Client: What is the starting design, and how does it sit on its target?

Consultant: It is a nanobody against an archaeal HEPN domain-containing protein, with residues numbered sequentially along each chain.

Target: MKKEDHINAYNEHRDTLNWAINKGTSKSQRTIGIHASRAIIELFSAYLHEKSLISIGFQINHRWFKSDKVSERFPDFELKDLIIKKLIDLELLAENLIYGSPKKEDEIKNILKKFNEIERMLINIIKENER

Starting nanobody: EVQLVESGGGLVQPGGSLRLSCAASGFTVDDYSMAWFRQAPGKEREGVSGIIVFVGSTYYADSVKGRFTISSDNAKNTVYLQMNSLRPEDTAVYYCARAEIGTLFTLDPDEYDYWGKGTLVTVSS

The two are predicted to dock like this:
Amino acid sequence: MKKEDHINAYNEHRDTLNWAINKGTSKSQRTIGIHASRAIIELFSAYLHEKSLISIGFQINHRWFKSDKVSERFPDFELKDLIIKKLIDLELLAENLIYGSPKKEDEIKNILKKFNEIERMLINIIKENER
Amino acid sequence: EVQLVESGGGLVQPGGSLRLSCAASGFTVDDYSMAWFRQAPGKEREGVSGIIVFVGSTYYADSVKGRFTISSDNAKNTVYLQMNSLRPEDTAVYYCARAEIGTLFTLDPDEYDYWGKGTLVTVSS
Repeated sequence: MKKEDHINAYNEHRDTLNWAINKGTSKSQRTIGIHASRAIIELFSAYLHEKSLISIGFQINHRWFKSDKVSERFPDFELKDLIIKKLIDLELLAENLIYGSPKKEDEIKNILKKFNEIERMLINIIKENER
Repeated sequence: EVQLVESGGGLVQPGGSLRLSCAASGFTVDDYSMAWFRQAPGKEREGVSGIIVFVGSTYYADSVKGRFTISSDNAKNTVYLQMNSLRPEDTAVYYCARAEIGTLFTLDPDEYDYWGKGTLVTVSS
């Protein structure tokens, strides 16, 4: 998939994420976990395509983001250690939403803030390449 | 200095249409999340629609889905709200607001750092 396809997929997940949050974060915890994880992976894939760091056929699996070993799957790129660390942190939090016990609204809101931090960072890096 | 200036409000009959504009200065709308809020007399300010301009991600309150469309024009540094099939319940002062990218999960006014002064929309026979 090329960059534009990944942005479209990100938008699909982001729309579902927004819907789930408006339904009530406590009532949609699993949906939030699933779509936050997938949205960020699509956005990260768009970034790697923008940098010409992956081929069209390369598919990123969110399950890879369990430990620092995931870094071995990617070439070097600017801010790699920071980006990979944030992706791992988000994936573990998303997994806890999906499979863990019910979380309080404030805890889910904090996970969403971490999602926004990564989202903002990736969007800004993609934008800098288009200048 | 960051400024947001709304325009396009007015009086319209039920079923009519209006297009609101939010001209931004002091920043580029493409770098932020932008939203429209509204406040009817005697009611709390409520979120209407939002957009993450760079990626094109949009959000709509249930009460306006299918009738309102948010969009942007980066060349004019402007965000729009196209309002169709207007109802008396849509009567309010409409505000444009800015937030850091990704602030669309809830249209929570506390997440928005800059606001316009508003434009009045009246839907009445």

All structures and outcomes here come from computed models of the complex, not from measurements. The binder lies across a largely helical surface. In CDR1, D30 and D31 form salt bridges with target K127. In CDR2, F54 and V55 pack around target I123, while Y59 rests against N18 and N22. In CDR3, E100 pairs with target R120, I101 lies against R120 and I123, and F105 covers a patch including I21, L112 and F115. Each trial is compared with the best design so far, the reference.

Client: What does D to Y at position 30 do?

Consultant: It performs on a par with the reference in silico and is not kept. The salt bridge to target K127 disappears, and the tyrosine only grazes K127 and E130. That charge pair seems dispensable, perhaps because binder D31 also pairs with the lysine.

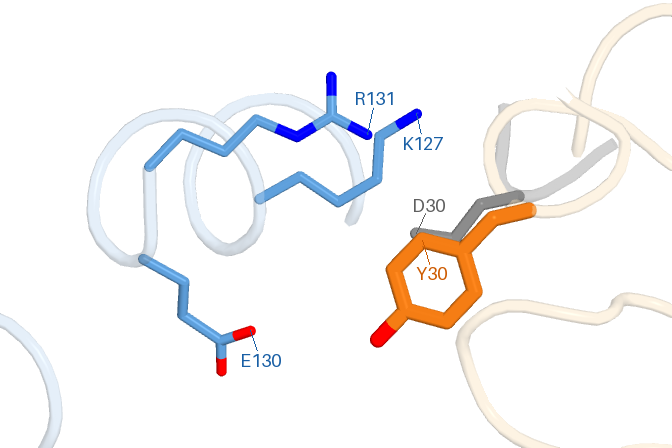
D to Y at position 30 is shown near target K127, E130 and R131, with the old side chain gray, the new one orange and target residues blue. Dashes in these pictures mark polar contacts in a single prediction; the discussion ignores those that don't recur across predictions.

Client: And D to L at position 31?

Consultant: That underperforms in silico and is dropped. Leucine is close to aspartate in size but cannot form its salt bridge with target K127. No reliable pose emerges, so the lost charge is only a likely cause.

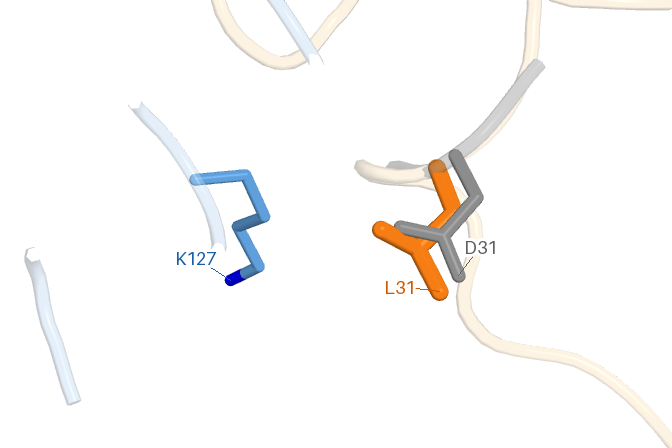
D to L at position 31 is shown beside target K127.

Client: What about L to F at position 104, in CDR3?

Consultant: The design is level with the reference in silico, so the leucine stays. L104 has no consistent target contact, whereas the phenylalanine lies against I21, L112, F115 and N116, and binder D31 gains a salt bridge to R131. F105 already covers that patch in the starting design, which may explain why a second ring adds little.

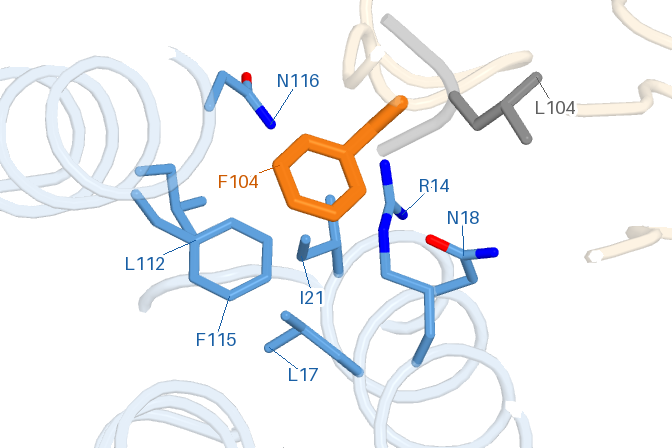
L to F at position 104 is shown with target I21, L112, F115, N116 and their neighbors.

Client: How about D to Q at position 30, E to W at position 100 and F to L at position 105 together?

Consultant: The combination underperforms in silico and is set aside. It removes the acids pairing with target K127 and R120, along with the ring covering I21, L112 and F115. The binder cannot be placed with confidence, and no single mutation can be blamed.

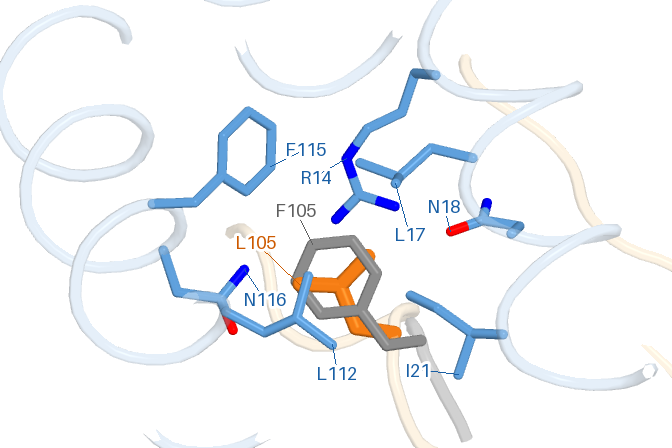
F to L at position 105 is shown with target R14, I21, L112, F115 and nearby residues.

Client: What happens with D to W at position 31?

Consultant: In silico it underperforms, and D31 stays. An indole can lie against a lysine, but it cannot reproduce the salt bridge to target K127, and the pose is uncertain. With both leucine and tryptophan falling short, charge looks more useful here than hydrophobic surface.

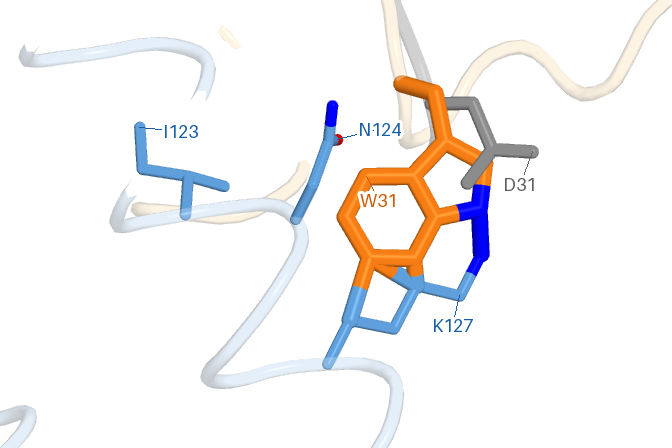
D to W at position 31 is shown near target I123, N124 and K127.

Client: And G to K at position 56, T to V at position 103 and L to F at position 104?

Consultant: This set outperforms the reference in silico and takes its place, carrying all three mutations forward. K56 only brushes target N11, as the glycine does. V103 loses the threonine's faint contact with R14, and F104 lightly touches R14 and N18, where leucine has no stable contact. These small differences do not explain the gain. Phenylalanine alone makes no difference to the outcome, so the other mutations probably contribute, separately or in combination with it.

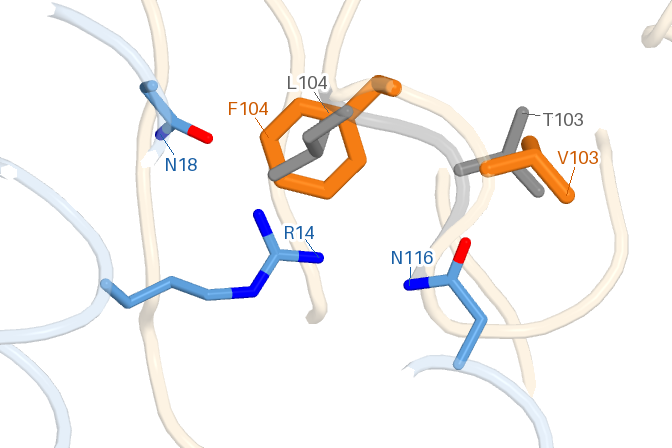
L to F at position 104 and T to V at position 103 are shown with target R14, N18 and N116.

Client: What does Y to M at position 59 do?

Consultant: It outperforms the reference in silico by a wide margin and becomes the new reference. Tyrosine packs against target N18 and N22 and hydrogen bonds to N22, while methionine keeps only the N18 packing. However, new backbone hydrogen bonds link binder T58 to N18, Y60 to N22 and G102 to R14. The slimmer, flexible side chain plausibly lets the backbone settle against the helix.

CDR3's contacts change too. Binder F105 leaves target R14, L17 and I21, and in this design F104 covers those residues along with L112, F115 and N116.

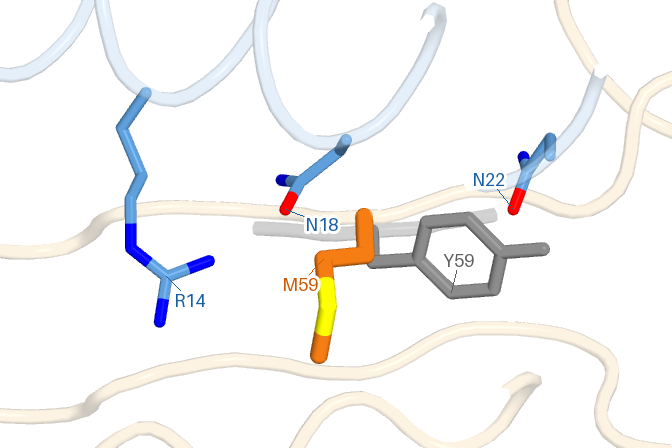
Y to M at position 59 is shown with target R14, N18 and N22.

Client: What about F to L at position 104, T to E at position 106 and L to F at position 107?

Consultant: Together they underperform heavily in silico, and none is kept. Of the ring's broad patch, L104 reaches only target L112 and N116. E106 rests against I21 instead of making the threonine's hydrogen bond to N22, and F107 loses the leucine's packing with I21 and K109. Binder M59 gains contact with N22, but the backbone bonds from Y60 to N22 and G102 to R14 vanish. The loop seems to fit less well, though the mutations' shares cannot be separated.

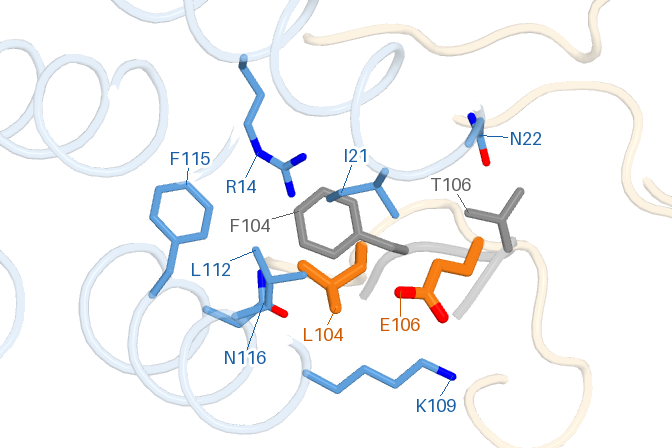
F to L at position 104 and T to E at position 106 are shown with target R14, I21, N22, L112, F115 and their neighbors.

Client: And D to Y at position 31?

Consultant: The design underperforms sharply in silico and is discarded. In this reference, D31 bridges both target K127 and R131. Tyrosine's hydroxyl can hydrogen bond but supplies no negative charge, and no dependable pose is found. That fits the pattern with leucine and tryptophan.

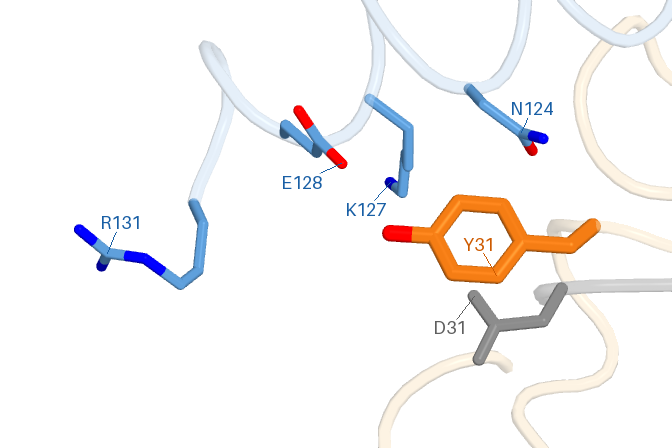
D to Y at position 31 is shown near target N124, K127, E128 and R131.

Client: How do F to L at position 54, V to F at position 55 and M to Y at position 59 fare?

Consultant: They greatly underperform in silico, leaving the reference unchanged. In the reference, F54 spans target I123, I126, K127 and E130, V55 sits among I7, Y10 and I123, and M59 lies against N18. The variant has no trustworthy pose to compare. Restoring tyrosine reverses a favorable mutation, but the other two may also cost something.

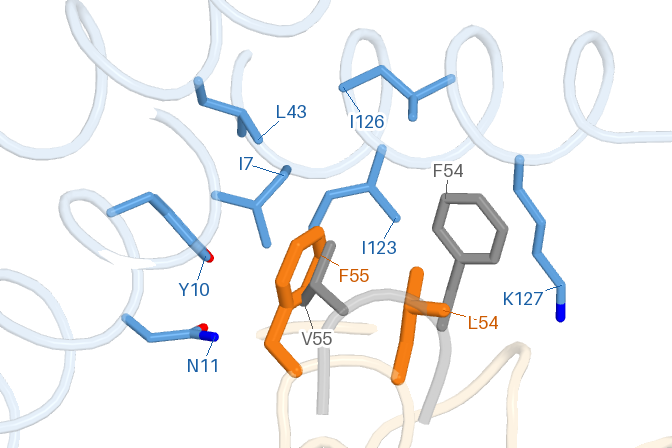
V to F at position 55 and F to L at position 54 are shown with target I7, Y10, I123, I126 and surrounding residues.

Client: What about V to F at position 55 alone?

Consultant: It too underperforms by a large margin in silico, so valine stays. The ring keeps valine's packing and its backbone hydrogen bond to target N11, and adds packing with N11 and L43, but the pose shifts. Binder F54 loses I123 and I126, and I101 loses its backbone bond to R120. New packing by binder D31, M59 and V103 evidently fails to compensate. The larger side chain appears to fit only by displacing its neighbors.

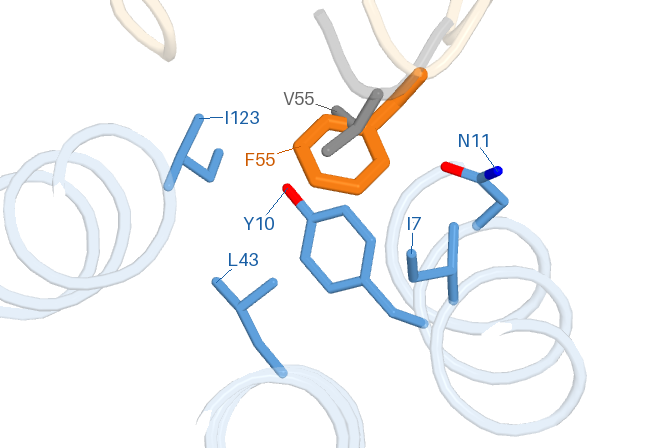
V to F at position 55 is shown with target I7, Y10, N11, L43 and I123.

Client: And I to Y at position 101?

Consultant: In silico this underperforms markedly and is not retained. Isoleucine packs against target R120 and I123 while its backbone hydrogen bonds to R120. A longer, polar-tipped ring may not fit that space, although the pose is too uncertain to show it.

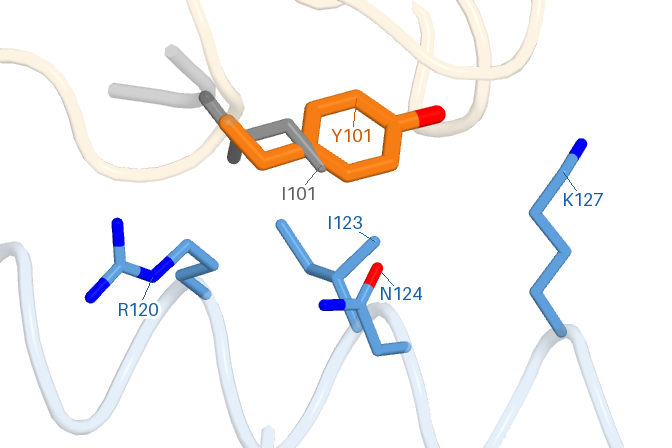
I to Y at position 101 is shown near target R120, I123, N124 and K127.

Client: What comes of D to S at position 31, F to L at position 54 and S to F at position 57?

Consultant: The trial substantially underperforms in silico, and the reference stands. It removes the acid facing target K127 and R131, shrinks the ring lying on I123 and I126, and adds bulk where serine just skims Y10, N11 and R14. No convincing pose results. Losing D31 could be enough, given the other variants there, so this says little about positions 54 and 57 individually.

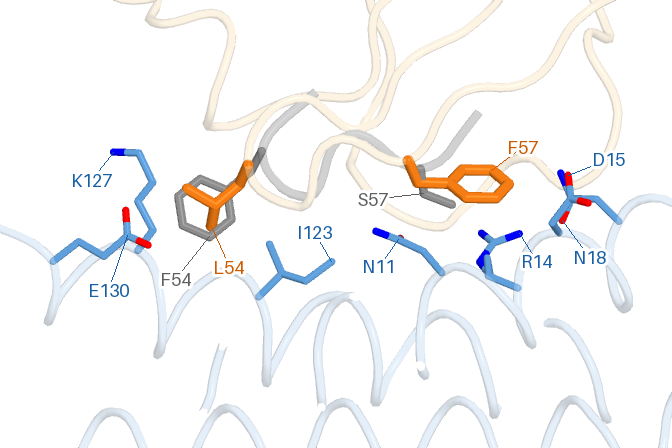
F to L at position 54 and S to F at position 57 are shown with target N11, R14, I123, K127 and nearby residues.

Client: What about L to W at position 107?

Consultant: Tryptophan underperforms severely in silico and is left out. Leucine packs against target I21 and K109, whereas the indole only glances off N22. Binder F105 gains a backbone bond to N22, but those from T58 to N18 and Y60 to N22 are lost. Phenylalanine here also loses the leucine's packing, suggesting that aromatic bulk suits this spot poorly.

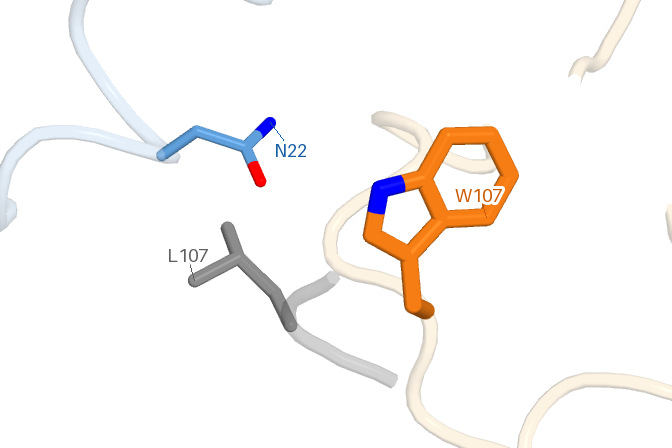
L to W at position 107 is shown near target N22, with the old binder laid onto the new pose.

Client: And E to Q at position 100?

Consultant: It roughly matches the reference in silico, so glutamate remains. Both side chains pack against target R120. The starting design's salt bridge is already absent in this reference, which probably explains why removing the charge matters little.

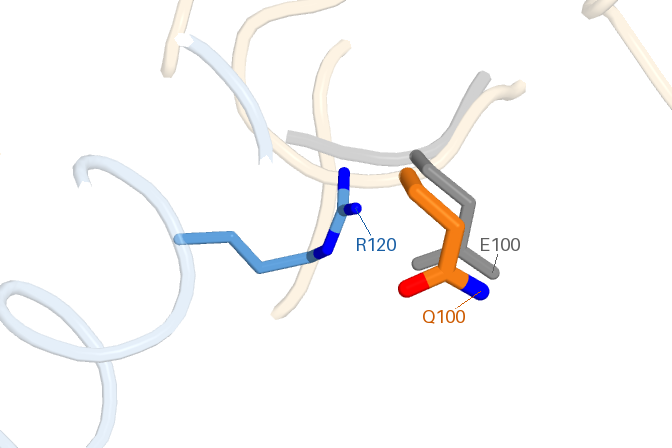
E to Q at position 100 is shown beside target R120.

Client: Which design is best overall?

Consultant: The one combining G to K at position 56, Y to M at position 59, T to V at position 103 and L to F at position 104. It far outperforms the starting design in silico, with a confidently predicted interface, though real binding is unknown.

Final nanobody: EVQLVESGGGLVQPGGSLRLSCAASGFTVDDYSMAWFRQAPGKEREGVSGIIVFVKSTMYADSVKGRFTISSDNAKNTVYLQMNSLRPEDTAVYYCARAEIGVFFTLDPDEYDYWGKGTLVTVSS

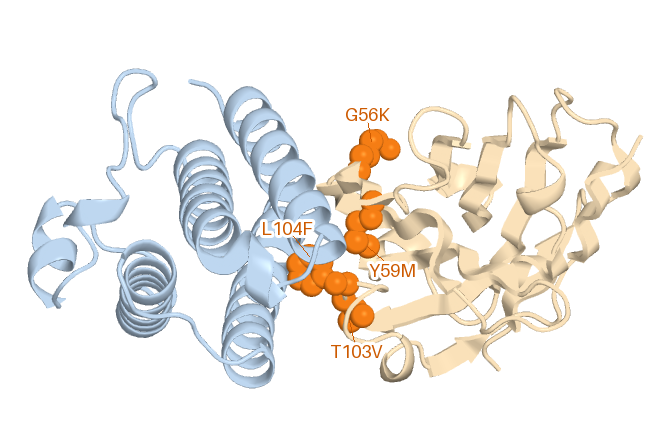
The whole final complex is shown with the target pale blue, the binder pale orange and side chains that differ from the start as orange spheres.

Client: What does this target want from a binder?

Consultant: The predictions favor an acid at binder position 31, facing target K127 and R131. Around target I123, they favor compact branched side chains at positions 55 and 101, alongside the ring of F54. On the patch formed by target L17, I21, L112 and F115, they favor phenylalanine at position 104, with leucine at 107 against I21 and K109. Nearby, binder T106 hydrogen bonds to N22 and D108 pairs with K113, though neither is tested alone. At position 59, flexible methionine is preferred to tyrosine, apparently letting the neighboring backbone bond to target N18 and N22.

Charge seems optional at positions 30 and 100. The predictions argue against neutralizing position 31, placing aromatic rings at 55, 101 or 107, and adding side-chain contacts at the expense of backbone hydrogen bonds.